The target was a quercetin dioxygenase-like cupin family protein from Bacteroidota.

Target sequence: MNQVFNQFSDIQTKEIAPGFFSKIIHTENNTINFIEVKAGCVSDMHQHINHQCAFVIEGTFELTVDGVTQLLDKGNYAVIPPNVIHGGRAITDCKLIDIFNPVRQDFKLL

Starting minibinder sequence: MREELVREAQQYYTFFAEKASEAEQRGEDGEKTEFYAKKAQMLWRLFIAGKPEEMTEEDRRLFEEMRRDYERLKREE

Structure prediction before any mutation:
């Protein structure tokens, strides 16, 4: 059902990786992943076909993209091209937003 | 050995995720999109995001199934 107006609190939280807790929205063309993650939790190196924008809304997240590591804070973001290896680690408790294009089809079945 | 397994899982995941996206974009049968997406989701959950410390017998069977599917489908493409 494609309602225009929605409540974020109605979205079911899912643990998409150890310590990464997500609320996920899908549109026709993209997937938006709202993540809460505990300090110390790791997203191991991986890649996907989806172009990704990764935003840090709260906290500090250490992100490695194609071997280059940066600490990202509130108000900063990364643009990760398709099929580029990336991963990271939460330095503090973090709130992140990941935006994917095209849709993460694997996430639709979570 | 474990690192090689993770690299293989990543390869299979990328293939199936790409096939799922392509099938949807082409307007193909929804069963085909779901078939590929389900394989990508299993690989993501079990071997990429949620890497098990030890592989169970079931994990090994699933991985071998993914490898066989990948090899068969890759050749058909």
């Amino acid at each position: 059902m494609n309602q225009v107006f929605n409540q974020f609190s109605d979205i079911q939280t899912k643990e998409i990786a150890p310590g990464f807790f997500s609320k996920i929205i899908h549109t026709e063309n993209n997937t938006i992943n709202f993540i809460e993650v505990k300090a110390g939790c790791v997203s191991d190196m991986h890649q996907h076909i989806n172009h990704q924008c990764a935003f840090v809304i709260e906290g500090t997240f250490e992100l490695t993209v194609d071997g280059v590591t940066q600490l990202l804070d509130k108000g900063n973001y990364a643009v990760i091209p398709p099929n580029v290896i990336h991963g990271g680690r939460a330095i503090t408790d973090c709130k992140l937003i990941d935006i994917f294009n095209p849709v993460r089809q694997d996430f639709k079945l979570l | 050995m474990r690192e090689e397994l993770v690299r293989e899982a990543q390869q299979y995941y990328t293939f199936f995720a790409e096939k799922a996206s392509e099938a949807e974009q082409r307007g193909e049968d929804g069963e085909k999109t779901e078939f590929y997406a389900k394989k990508a989701q299993m690989l993501w959950r079990l071997f990429i995001a949620g890497k098990p410390e030890e592989m169970t017998e079931e994990d090994r069977r699933l991985f071998e199934e993914m490898r066989r599917d990948y090899e068969r489908l890759k050749r058909e493409e």

All structures and binding outcomes described here were computed predictions, not measurements.

## Step 1: Positions 18 and 45

Carrying E to P at position 18 and R to I at position 45, the binder was predicted to interact far more weakly than the starting design, which remained the current lead. E18 had rested against target I49 and R45 against target L110, but the variant could not be placed reliably. Proline may have disrupted the first helix, though neither mutation was tested alone.

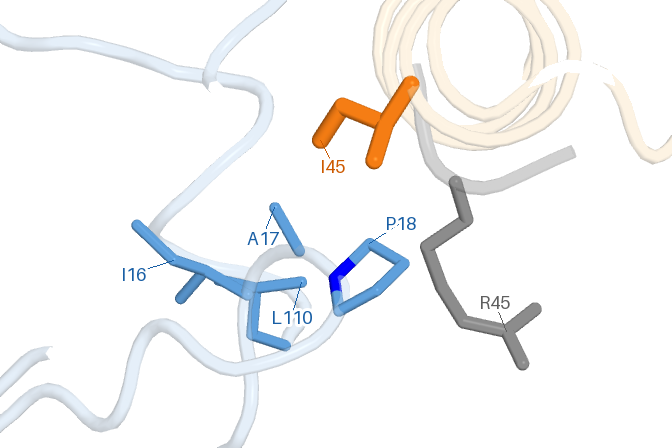
R to I at position 45, overlaid on the earlier pose, with the old side chain gray, the new one orange and target I16, A17, P18 and L110 blue. The close-ups each come from a single predicted structure, whose polar contacts are dashed; only those that persist from model to model count as bonds in the text.

## Step 2: Position 24

With E to L at position 24, the modelled interaction was strongly disfavoured. E24 had touched and hydrogen-bonded to target Q105. Leucine's side chain cannot form that bond, which may explain why no dependable binding mode emerged.

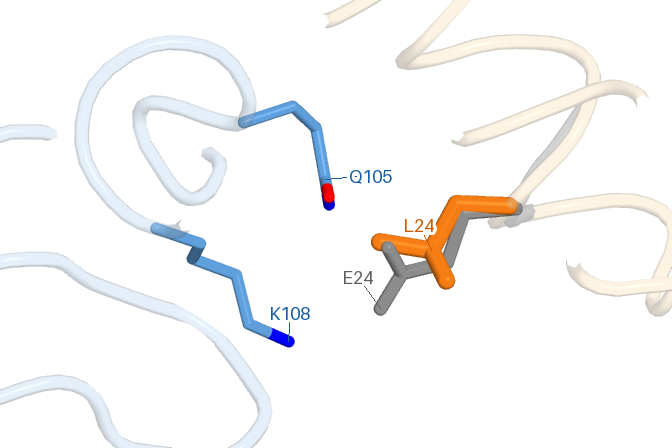
E to L at position 24, overlaid on the earlier pose beside target Q105 and K108.

## Step 3: Position 44

With W to M at position 44, predicted engagement was worse than for the current lead. From the second helix, W44 had contacted target H46 and F107 and hydrogen-bonded to the backbone of target I16. Methionine kept only the H46 contact, and binder A49 lost target A17. New contacts elsewhere with target L109 and L110 apparently did not compensate.

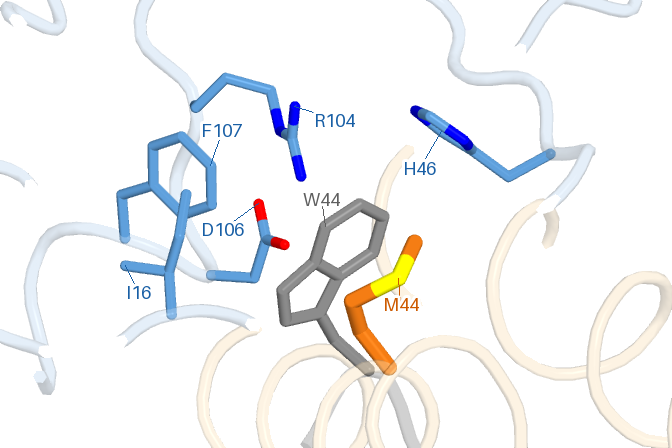
W to M at position 44, with target I16, H46 and F107.

## Step 4: Positions 38 and 49

Once the binder acquired K to M at position 38 and A to W at position 49, the complex was expected to be far less stable. K38 had only grazed target L109, while A49 had sat against target A17. The variant's placement was uncertain; tryptophan may have been too bulky, but its effect was not isolated.

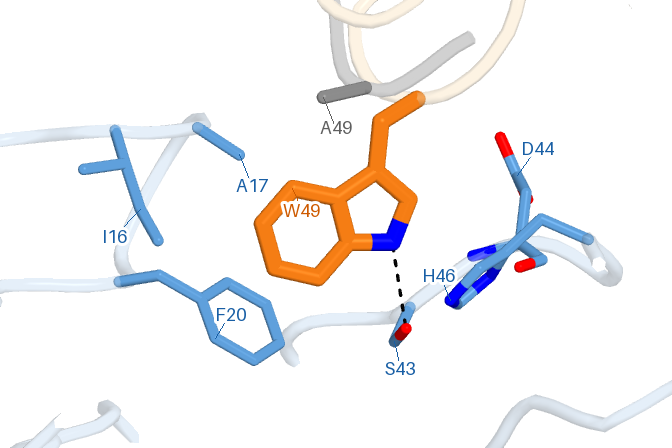
A to W at position 49, with target I16, A17, F20 and D44.

## Step 5: Positions 24 and 34

With E to L at position 24 and E to Q at position 34, the binder's predicted hold loosened sharply. E34 had scarcely reached target L109. Removing its charge did not rescue the leucine variant, which again lacked both a convincing pose and the carboxylate that had bonded to target Q105.

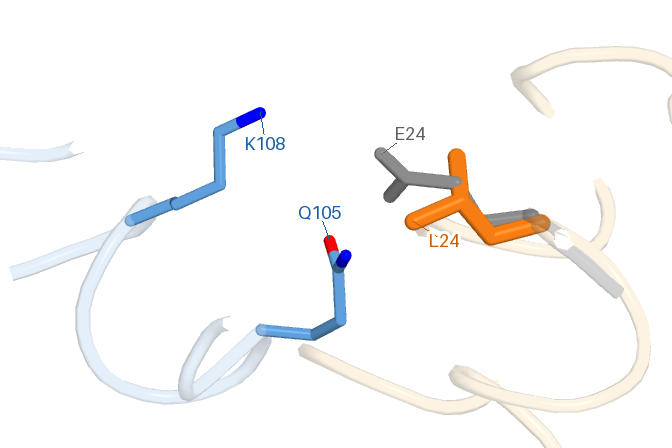
E to L at position 24, superimposed on the earlier pose near target Q105 and K108.

## Step 6: Position 44

After W to S at position 44, computed affinity sank far below that of the current lead. No reliable complex emerged, and serine was probably too small to span target I16, H46 and F107. Methionine's milder loss also suggested that this site rewarded a large nonpolar surface.

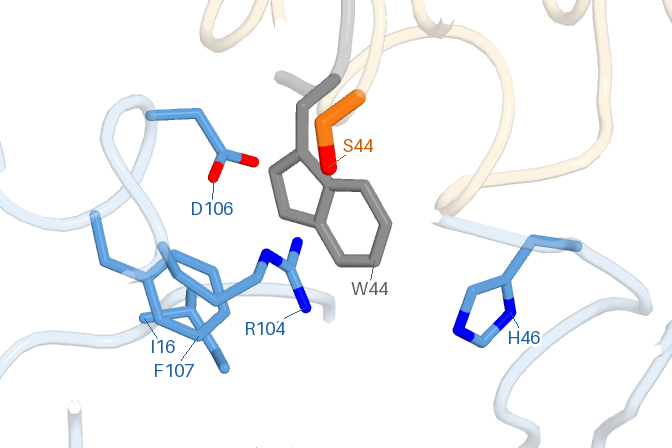
W to S at position 44, with target I16, H46 and F107.

## Step 7: Positions 10 and 24

Carrying Q to F at position 10 and E to I at position 24, the binder formed a far weaker predicted interaction. Q10, on the first helix, had hydrogen-bonded to the backbone of target Q47, and E24 to target Q105. Neither replacement could supply such a bond, and either might explain the unresolved pose.

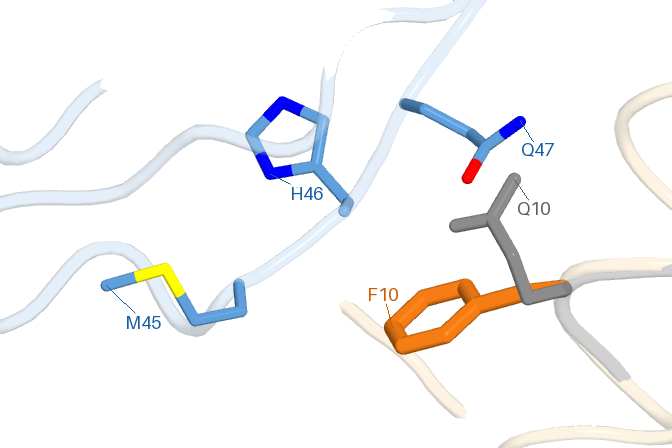
Q to F at position 10, overlaid on the earlier pose beside target M45, H46 and Q47.

## Step 8: Position 10

Under Q to N at position 10, binding was predicted to be heavily disfavoured. Asparagine kept the amide, yet the binder found no clear placement. Being one carbon shorter, it may have failed to reach the backbone of target Q47.

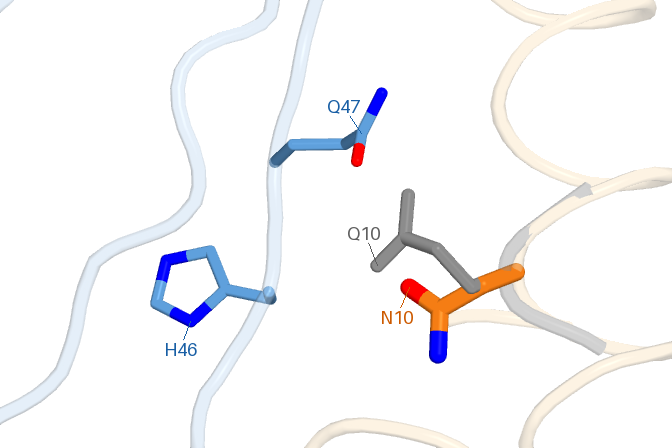
Q to N at position 10, with target H46 and Q47.

## Step 9: Position 10

With Q to T at position 10, modelled engagement was far worse than for the current lead. The pose was again uncertain. Threonine is polar but short and branched, supporting the inference that bonding to target Q47 needed glutamine's reach.

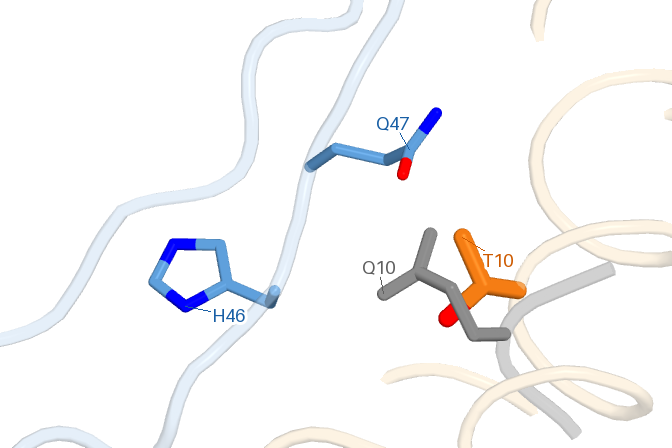
Q to T at position 10, with target H46 and Q47.

## Step 10: Positions 10 and 13

Given Q to L at position 10 and Y to M at position 13, the predicted complex became far less stable. Y13 had lain against target H48 and D106 and hydrogen-bonded to target R104 and D106. Stripping polar groups from both positions plausibly left the binder without a defined seat, though their contributions could not be separated.

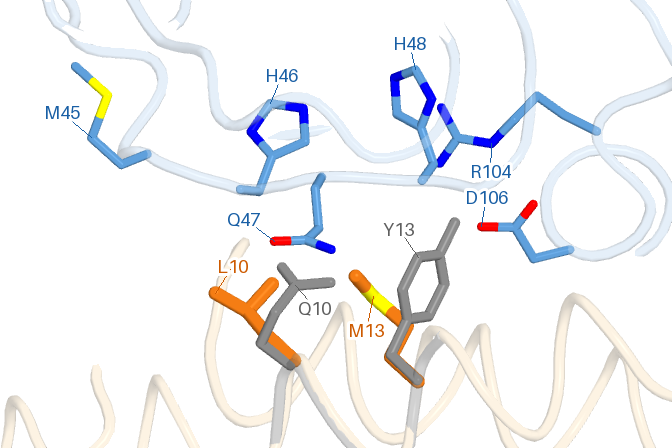
Y to M at position 13 and Q to L at position 10, overlaid on the earlier pose with target Q47, H48, R104 and D106.

## Step 11: Positions 13 and 33

With Y to F at position 13 and T to Y at position 33, the computed hold loosened greatly. No trustworthy pose remained. Phenylalanine lacked the hydroxyl for bonding to target R104 and D106, but a large ring replacing T33, which had just brushed target Q105, could also have been responsible.

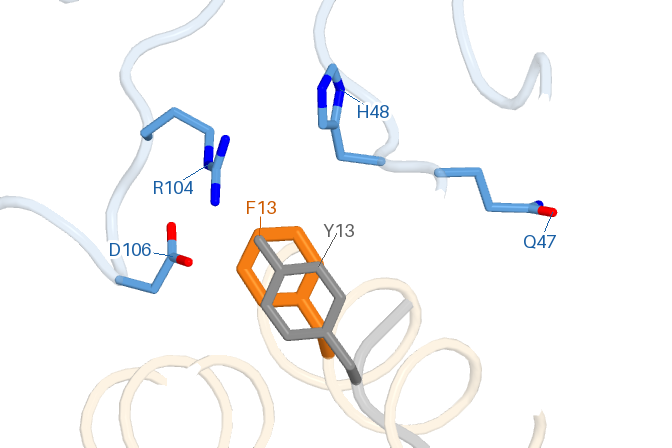
Y to F at position 13, overlaid on the earlier pose with target H48, R104 and D106.

## Step 12: Position 37

After A to G at position 37, predicted affinity fell below that of the current lead, still the starting design. A37 had nestled against target Q105 and L109. The variant adopted a different pose, with G37 only skimming target Q47 and N83. Alanine's methyl group may have both seated and stiffened the second helix.

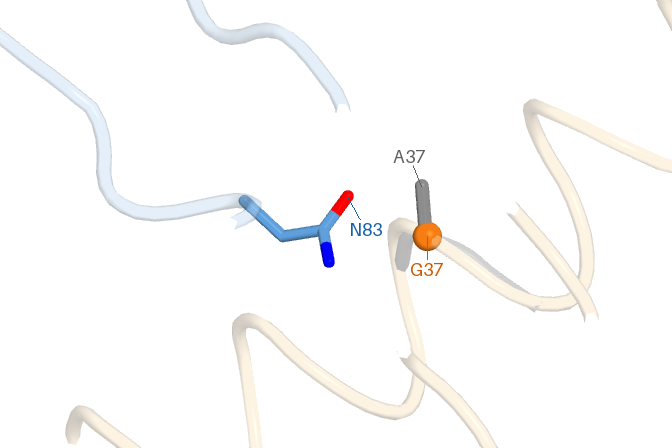
A to G at position 37 near target N83, with the old binder laid onto the new pose.

## Step 13: Positions 17 and 18

Carrying A to L at position 17 and E to Y at position 18, the binder formed a stronger predicted interaction and became the current lead. Binder A17 had hardly reached target I49, whereas L17 lay against target H48, Q105 and D106. Y18 kept the contact with target I49. Leucine plausibly filled spare room beside the first helix, but the gain could be assigned only to the pair.

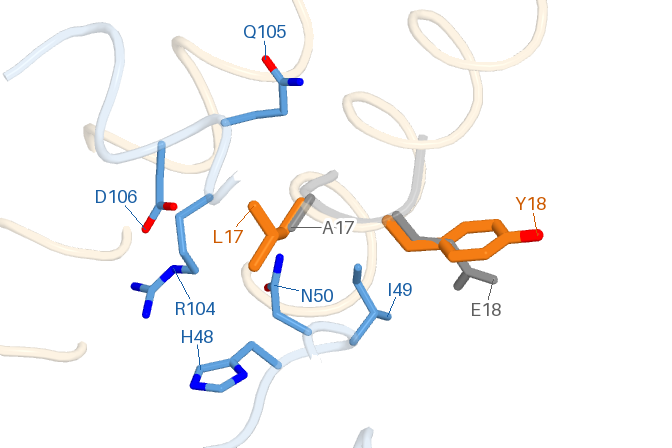
A to L at position 17 and E to Y at position 18, with target H48, I49, Q105 and D106.

## Step 14: Position 21

With S to L at position 21, the modelled interaction was strongly disfavoured, and the mutation was dropped. S21 had lightly touched target I49, P102, V103 and Q105. Leucine made fuller contact with all but V103, while binder Q10 lost its contact with target H46. The extra bulk may have displaced the helix, but the contacts alone did not explain so large a loss.

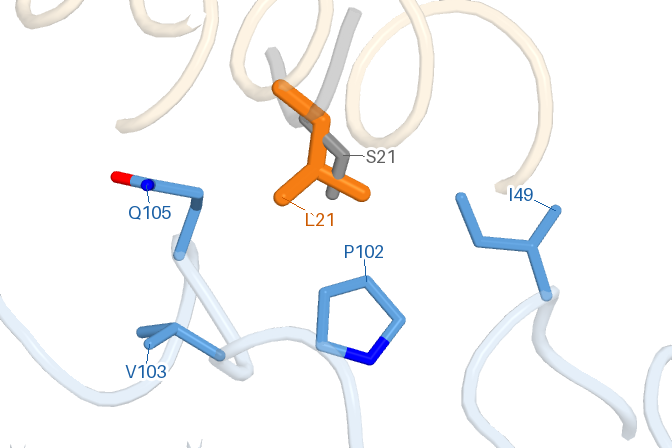
S to L at position 21, with target I49, P102, V103 and Q105.

## Step 15: Position 41

With Q to K at position 41, the target was predicted to be engaged about as well as by the current lead, which was retained. Like glutamine, lysine leaned on target D106, L109 and L110. Neither its positive charge nor a new hydrogen bond from binder R45 to the backbone of target E15 brought a clear benefit.

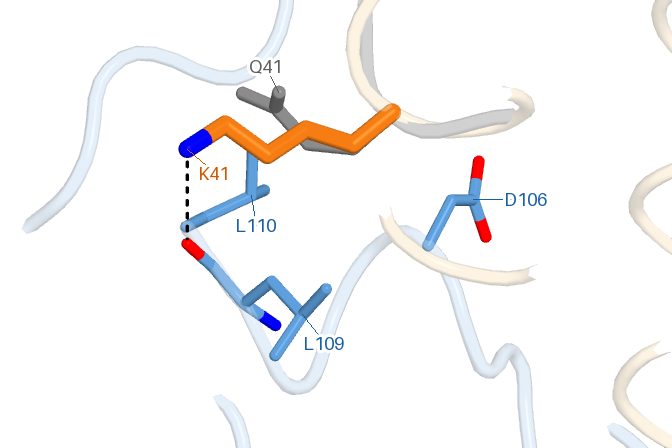
Q to K at position 41, with target D106, L109 and L110.

## Step 16: Position 41

Once the binder acquired Q to A at position 41, the complex was predicted to be more stable, and the mutation was kept. A41 touched only target D106, but binder W44 gained contact with target L110, and binder R45 hydrogen-bonded to the backbone of target L109. The smaller side chain may have let this target segment settle against the second helix.

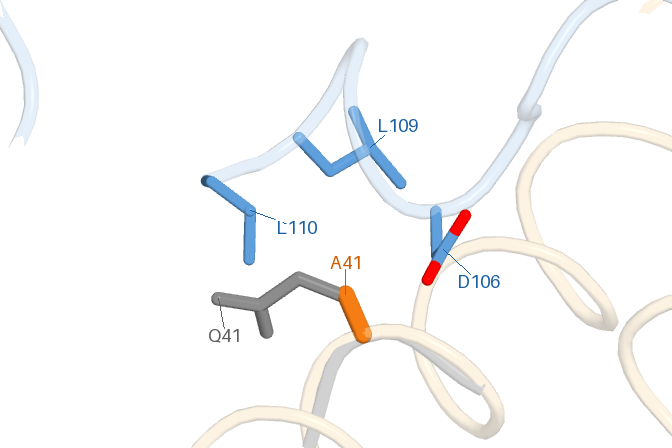
Q to A at position 41, with target D106, L109 and L110.

## What the predictions favoured

The best design combined A to L at position 17, E to Y at position 18 and Q to A at position 41. Its interface was confidently modelled, and its predicted binding was far better than the starting design's.

Final sequence: MREELVREAQQYYTFFLYKASEAEQRGEDGEKTEFYAKKAAMLWRLFIAGKPEEMTEEDRRLFEEMRRDYERLKREE

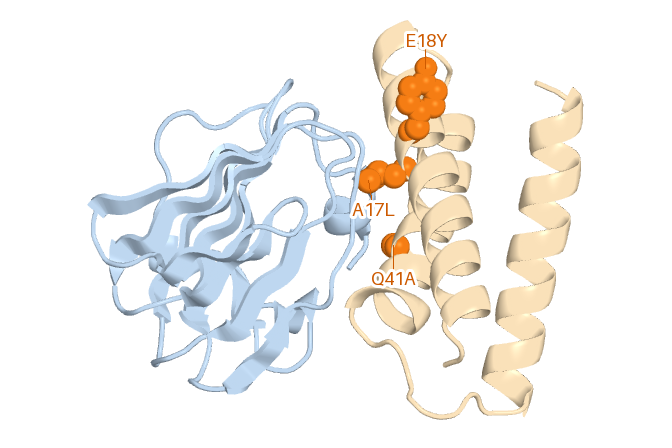
The final complex, with the target pale blue, the binder pale orange and side chains that differ from the start as orange spheres.

On the binder's first helix, the predictions favoured polar side chains with enough reach to hydrogen-bond: Q10 to the backbone of target Q47, Y13 to target R104 and D106, and E24 to target Q105, with a salt bridge to target K108. Between these anchors, they favoured the larger, more hydrophobic pair L17 and Y18 around target I49.

On the second helix, they favoured tryptophan at position 44, covering target H46, F107 and L110 while bonding to the backbone of target I16, and alanine at positions 37 and 41. Binder R45 and K51 added polar links to target L109 and D44, respectively.

The predictions disfavoured shortening binder Q10 or W44, making position 24 hydrophobic, and placing leucine at 21 or glycine at 37. Proline at 18, tryptophan at 49 and loss of the Y13 hydroxyl also looked risky, although each was seen only alongside another mutation.